The target was an RNase III domain-containing protein from Prochlorothrix hollandica.

Target sequence: MSLEQKLGYFFFDKNHLKRALYHPSFDGETELPEPPFDQVAYGVLGRSLLAAVVTEFALRSGCDTIETIAHQGAQILEPQRLQALQEDLCLEFYVKLSPAAKADGQSQDPTVLQETFEALVAAVYLDGGYSSMRRIVKHLLVDPVLGPTEAG

Starting minibinder sequence: SPEERAELAAELAARYAKAAREDGFDITPEDRERFRERIEAIPDPDGGNPLVWDFLREVDPEGYERYAAQ

Structure prediction before any mutation:
Amino acid sequence: MSLEQKLGYFFFDKNHLKRALYHPSFDGETELPEPPFDQVAYGVLGRSLLAAVVTEFALRSGCDTIETIAHQGAQILEPQRLQALQEDLCLEFYVKLSPAAKADGQSQDPTVLQETFEALVAAVYLDGGYSSMRRIVKHLLVDPVLGPTEAG
Amino acid sequence: SPEERAELAAELAARYAKAAREDGFDITPEDRERFRERIEAIPDPDGGNPLVWDFLREVDPEGYERYAAQ
């Protein structure tokens, strides 16, 4: 399946998807119509959106203190789970890097792949709105930990 | 209102059909009307997006498999 089919989201504007895949090392000509050409700002936005959705579902599941919300969030965003998701999405094969960064192994670097995933979260949000992004995050990250039924 | 929902469904179906055709899917006017009916029938805050991939597989299975191979 393609990346869009694996995400379960159909992009209206493919430029959002494309930009989420350009690592800042990329030094070729992009397929984007105008700058900015890389994922960096999308990654910043996506990290915030991811935290918001995870916090929302922690709250809905019954967490009501700073500590319990943080604990539930850490379970949902556990590094090994994030790495498994990055592998399931085949992100190392979609991310666009410079030849030097690729030779240095950065396409397999969990930090690079997590930043790419966060940029994809932002891309879904910018293309389809908060509800679309929330649905994708719930399906990919929240449901495997809390169950596929609504936490609220 | 029912009138607003019908108008929104028509706009969304047209938008999805246009985007899918740009991606190489073979979407007939009859396919777009069938999609419009599904969007209108199912209240969805995502504007029908959860339905799109299943619909494309149904109406253009060869296009779906070509897209899946990318």

All structures and changes in binding described here were predicted by computation, and none was confirmed by measurement.

With D26T, predicted affinity fell far below that of the reference, the best design to date and at this stage the starting one. D26 lay in a binder loop without lasting contact with the target, yet the mutant could not be placed reliably. The contacts did not explain this loss.

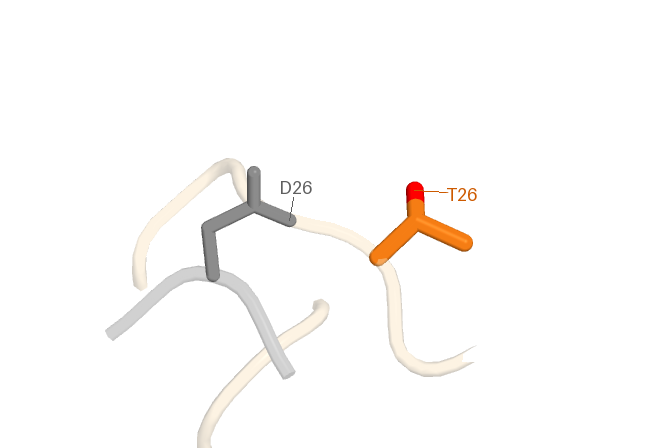
D26T overlaid on the reference pose, with no target residue near enough to draw; in all close-ups the old side chain is gray, the new one orange and target residues blue. These views use one predicted model apiece and draw its polar contacts as dashes; the text counts only contacts that most of the models share.

The A20D mutant's modelled affinity sank well below the reference. A20, in binder helix 1, had only grazed the target's F10, and with aspartate no dependable complex emerged. A charge was probably poorly tolerated so near the aromatic ring.

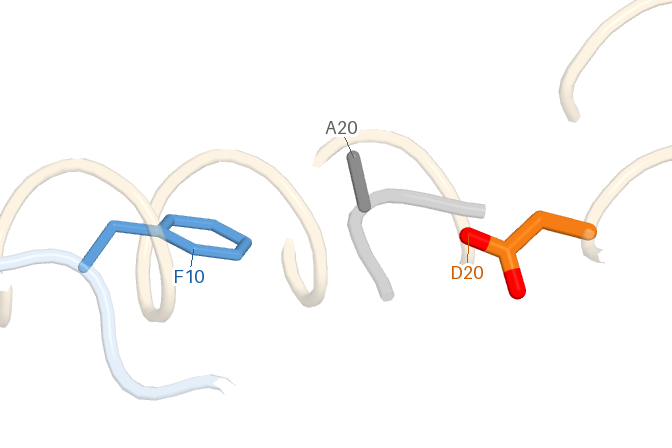
A20D overlaid on the reference pose, beside target F10.

When I42L+P45N was set against the reference, its predicted binding proved superior, and both substitutions were carried forward. Binder P45 had brushed target S131, but neither new loop residue held a steady contact. Nearby, binder D46 gained a hydrogen bond to target S132, and binder N49 one to target R135. The benefit may have been indirect, through loop shape, and could not be assigned to either substitution alone.

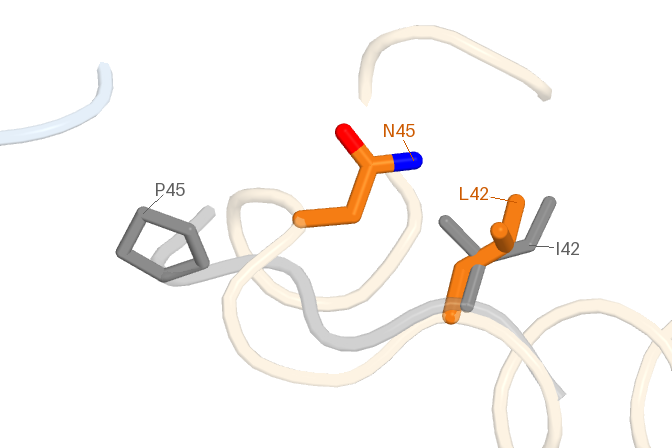
I42L+P45N, with the earlier binder overlaid on the new pose and no target residue near enough to draw.

Y16E+D23E was a large predicted loss for binding. In binder helix 1, Y16 had rested against target F10 and F12, while D23 formed a salt bridge with target K14. The mutant had no reliable binding mode. A carboxylate would suit the two phenylalanines poorly, although the paired change left its share of the loss uncertain.

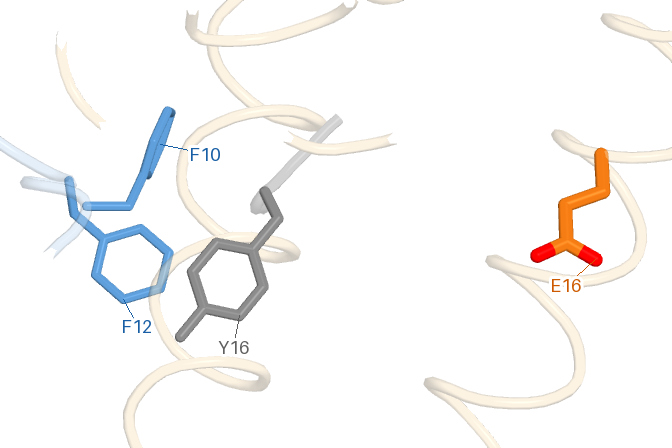
Y16E overlaid on the reference pose, with target F10 and F12.

Under R15Q+Y64A, the modelled interface became far weaker. Binder R15, in helix 1, had lain against target F12, and binder Y64, in helix 4, against target Q5. Both side chains were shortened, plausibly removing support at separate sites, and the mutant's position on the target became uncertain.

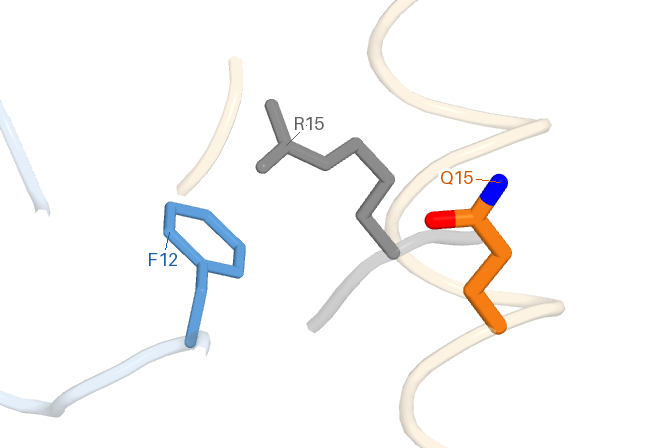
R15Q overlaid on the reference pose, with target F12.

With Y16F included, the binder was expected to track the reference closely, and the substitution was not kept. Phenylalanine preserved the contacts with target F10 and F12, suggesting that the hydroxyl was dispensable. The pose shifted, bringing binder L12 and A19 against F12, while binder N49 lost its hold on target Y9, F10 and R135.

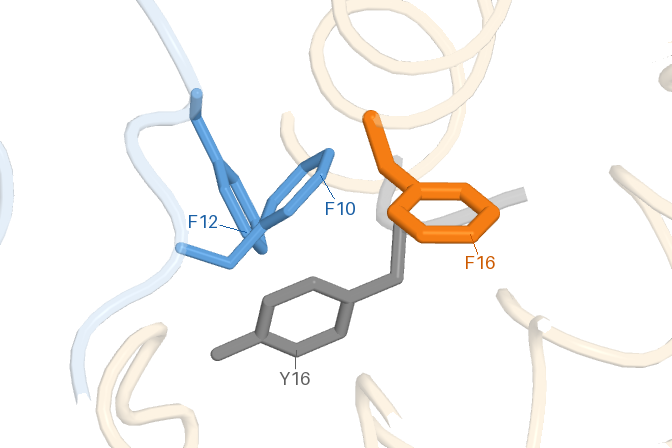
Y16F with target F10 and F12.

For R15V, predicted affinity was greatly diminished. Replacing the arginine that lay along target F12 was enough by itself to leave no credible complex. A short, branched valine probably could not cover the ring as the long arginine had, and it is also less favorable in a helix.

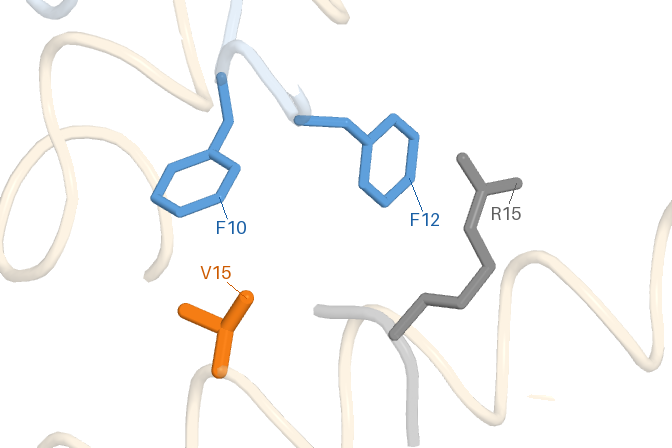
R15V overlaid on the reference pose, with target F10 and F12.

The A68K mutant's computed affinity stayed about level with the reference, so alanine was retained. In binder helix 4, A68 had touched target M1, whereas K68 hydrogen-bonded to M1 and S2 through backbone atoms alone. Binder L12 and A19 gained contact with target F12, but losses elsewhere, including that between binder Y64 and target Q5, may have offset this.

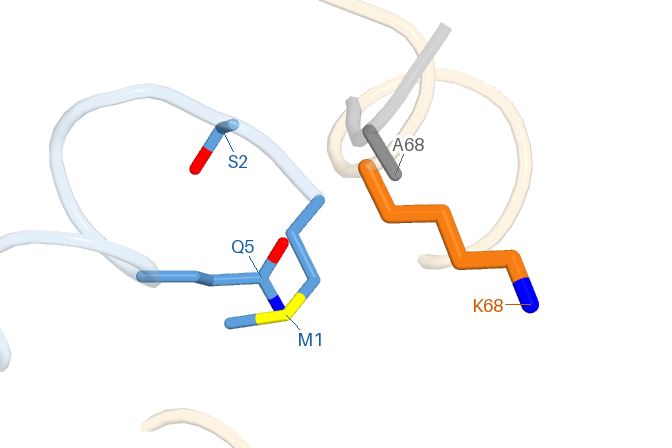
A68K with target M1, S2 and Q5.

Compared with the reference, A68Y was predicted to be an inferior binder. The tyrosine leaned on target S2 and Q5 instead of M1. Binder Y64 exchanged its packing against Q5 for a hydrogen bond, and binder W53 lost its bond to the backbone of target Y9. Since lysine had been tolerated despite similar losses, the rigid ring may simply have suited this polar edge less well.

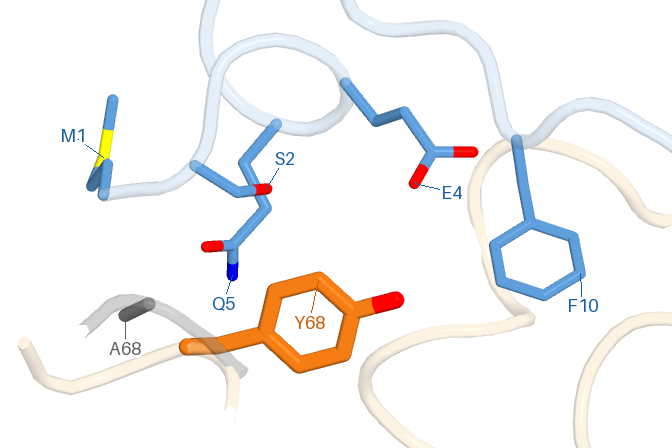
A68Y with target M1, S2, E4, Q5 and F10.

D23E alone was a predicted loss for binding. The binder's glutamate still touched target K14 but no longer formed the salt bridge, and binder A68 lost contact with target M1. With charge conserved, the extra methylene probably misplaced the carboxylate. The loss was smaller than with Y16E+D23E, implicating Y16E in that earlier result.

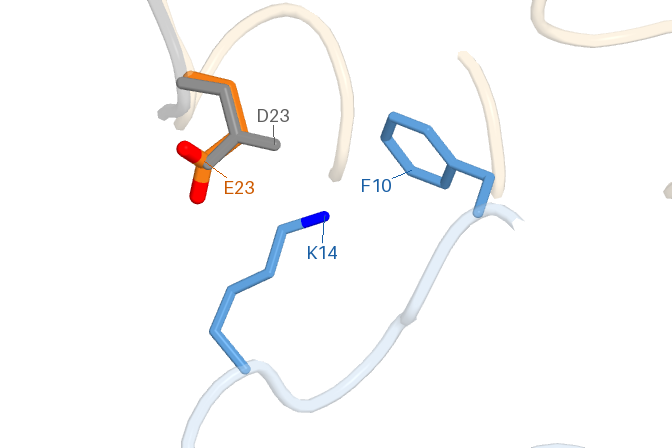
D23E with target F10 and K14.

Under W53F, the interface was predicted to become stronger, and this mutant became the reference. In binder helix 3, tryptophan had contacted target E4, Q5, G8 and F10 and hydrogen-bonded to the Y9 backbone. Phenylalanine gave up that bond but nestled against all of these residues, Y9 included, while binder L12 and A19 reached target F12. The smaller, nonpolar ring apparently fitted well enough to outweigh the lost bond.

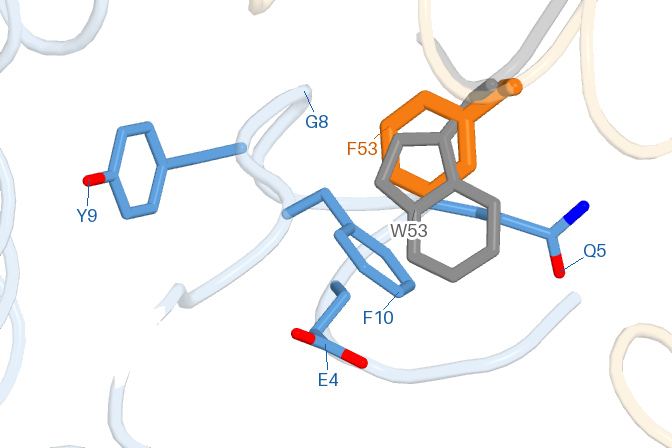
W53F with target E4, Q5, G8, Y9 and F10.

With A19L, the binder was expected to underperform the reference by a wide margin. Leucine in helix 1 touched target F10 and F12 just as alanine had. However, binder L12 lost contact with target F12, binder F53 with target G8, and binder L56 with target F10. The added bulk seemed to prop the surfaces apart.

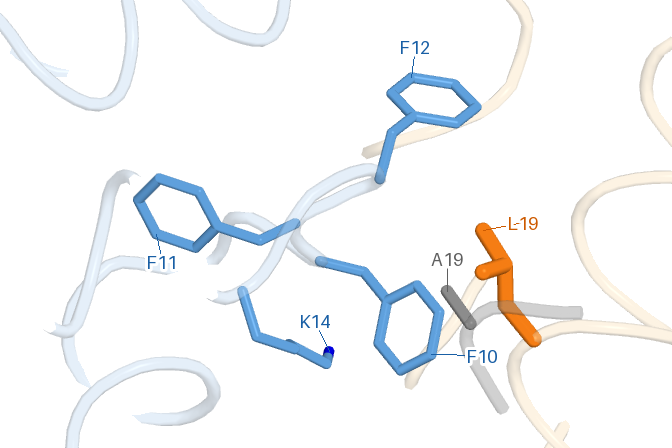
A19L with target F10, F11, F12 and K14.

For Y16M, predicted affinity improved, and the substitution was carried forward. Methionine kept the contact with target F12 but relinquished F10. Meanwhile, binder R15 formed a salt bridge with target D127, binder V52 reached F12, and binder D46 settled against target S131. A flexible hydrophobic chain may have let its neighbors approach more closely than either aromatic ring had allowed.

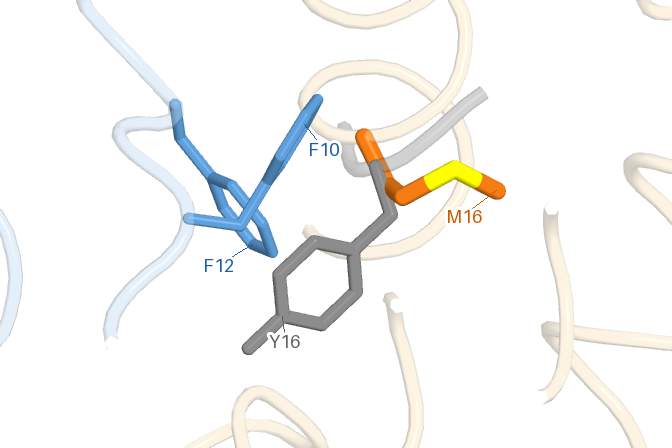
Y16M with target F10 and F12.

The A19K+Q70H mutant's modelled affinity dropped far below the reference. Binder K19 touched target F10, F12 and the like-charged K14, while the terminal H70 lost glutamine's faint contacts with target M1, S2 and Y94. The salt bridges from binder R15 to target D127 and from binder D46 to target R135 disappeared. Crowding at position 19 would agree with A19L, although the effect of Q70H could not be separated.

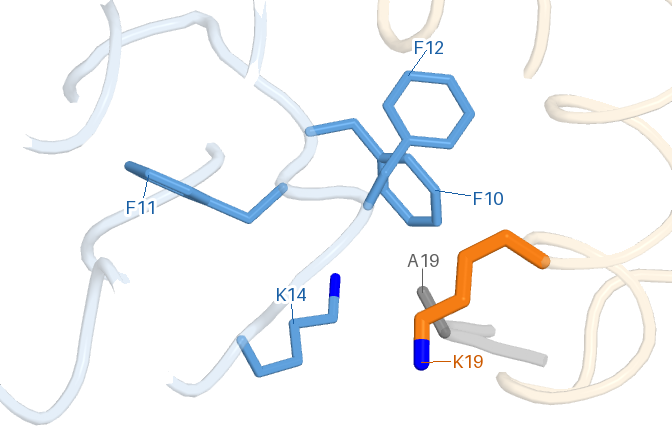
A19K with target F10, F11, F12 and K14.

Set against the reference, F53Y showed inferior predicted binding. Tyrosine stayed against target E4, Q5 and F10 but lost G8 and Y9. Binder L12 and V52 also left target F12, and the salt bridge from binder R15 to target D127 broke. Together with the tryptophan result, this suggested a site with little room beyond a plain phenyl ring.

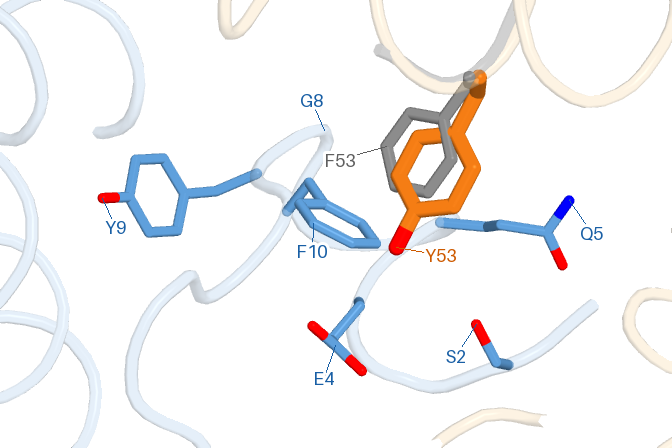
F53Y with target S2, E4, Q5, G8, Y9 and F10.

N49F was a severe loss for predicted binding. In binder helix 3, asparagine had lain against target Y9 and hydrogen-bonded to the F10 backbone. Phenylalanine, whose side chain cannot make that bond, found no lasting contact. Binder D46 also parted from target S131, and binder P50 from target R135, suggesting that the small amide had helped to anchor this region.

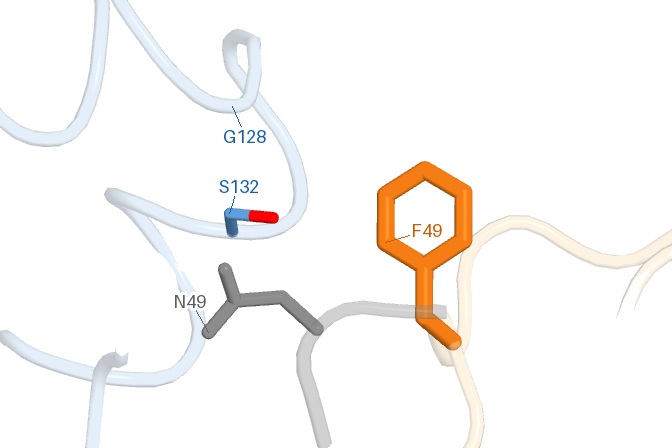
N49F with target G128 and S132, the earlier binder overlaid on the new pose.

Under L12V, the modelled interface became neither appreciably stronger nor weaker, and leucine was retained. Valine in binder helix 1 still met target F12, and no other contact changed. Either aliphatic side chain appeared sufficient there.

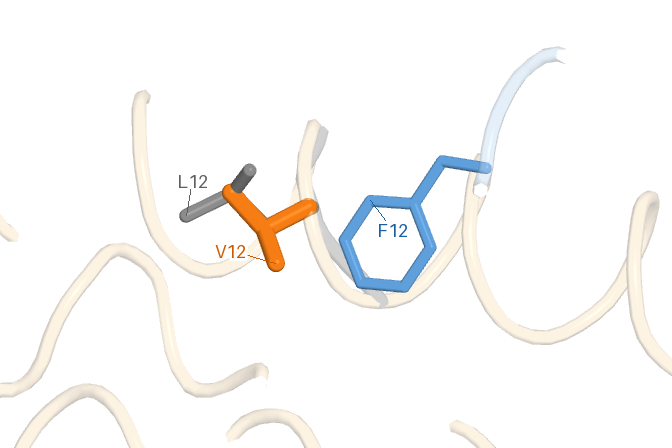
L12V with target F12.

With A68L included, the binder was predicted to underperform the reference. Alanine's backbone hydrogen bond to target M1 was lost, and leucine only skimmed target M1, S2 and Q5, although binder N49 gained contact with target F10. As with tyrosine, hydrophobic bulk seemed less suited to this edge than alanine or a flexible, polar lysine.

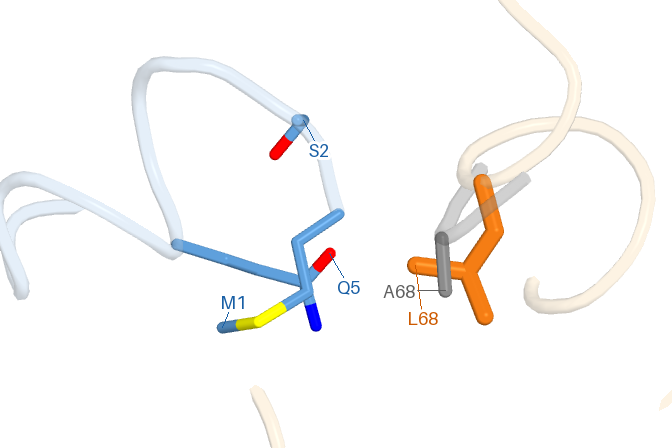
A68L with target M1, S2 and Q5.

The best design overall carried Y16M+I42L+P45N+W53F. It had a confidently modelled interface and was predicted to bind far better than the starting design.

Final minibinder sequence: SPEERAELAAELAARMAKAAREDGFDITPEDRERFRERIEALPDNDGGNPLVFDFLREVDPEGYERYAAQ

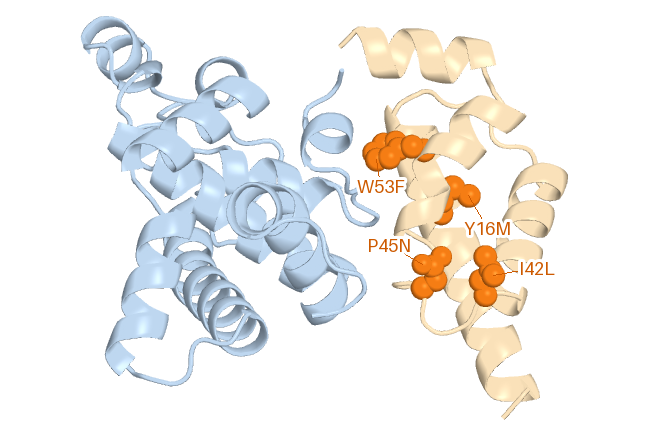
The whole final complex, with the target in pale blue, the binder in pale orange and side chains that differ from the start as orange spheres.

The predictions favored a binder that fitted closely around the target loop bearing Y9, F10 and F12. In the binder, this meant phenylalanine at 53, flexible methionine at 16, small alanine at 19 and leucine or valine at 12, supported by V52 and L56. The preferred polar anchors were binder R15, spanning target F12 and D127; D23, paired with target K14; and N49, bonded to the target F10 backbone. Binder D46 and P50 met target R135, and Y64 and Y67 met the target's first helix, although none was tested alone. The binder loop was favored with L42 and N45 together.

The predictions disfavored added bulk at binder positions 19 and 49, larger rings at 53, leucine or tyrosine at 68, and acidic residues at 20 and probably 16. They also argued against shortening R15, lengthening D23 or replacing D26 with threonine, even though D26 made no steady contact. Overall, this target appeared to reward close fit and well-placed polar groups more than larger side chains.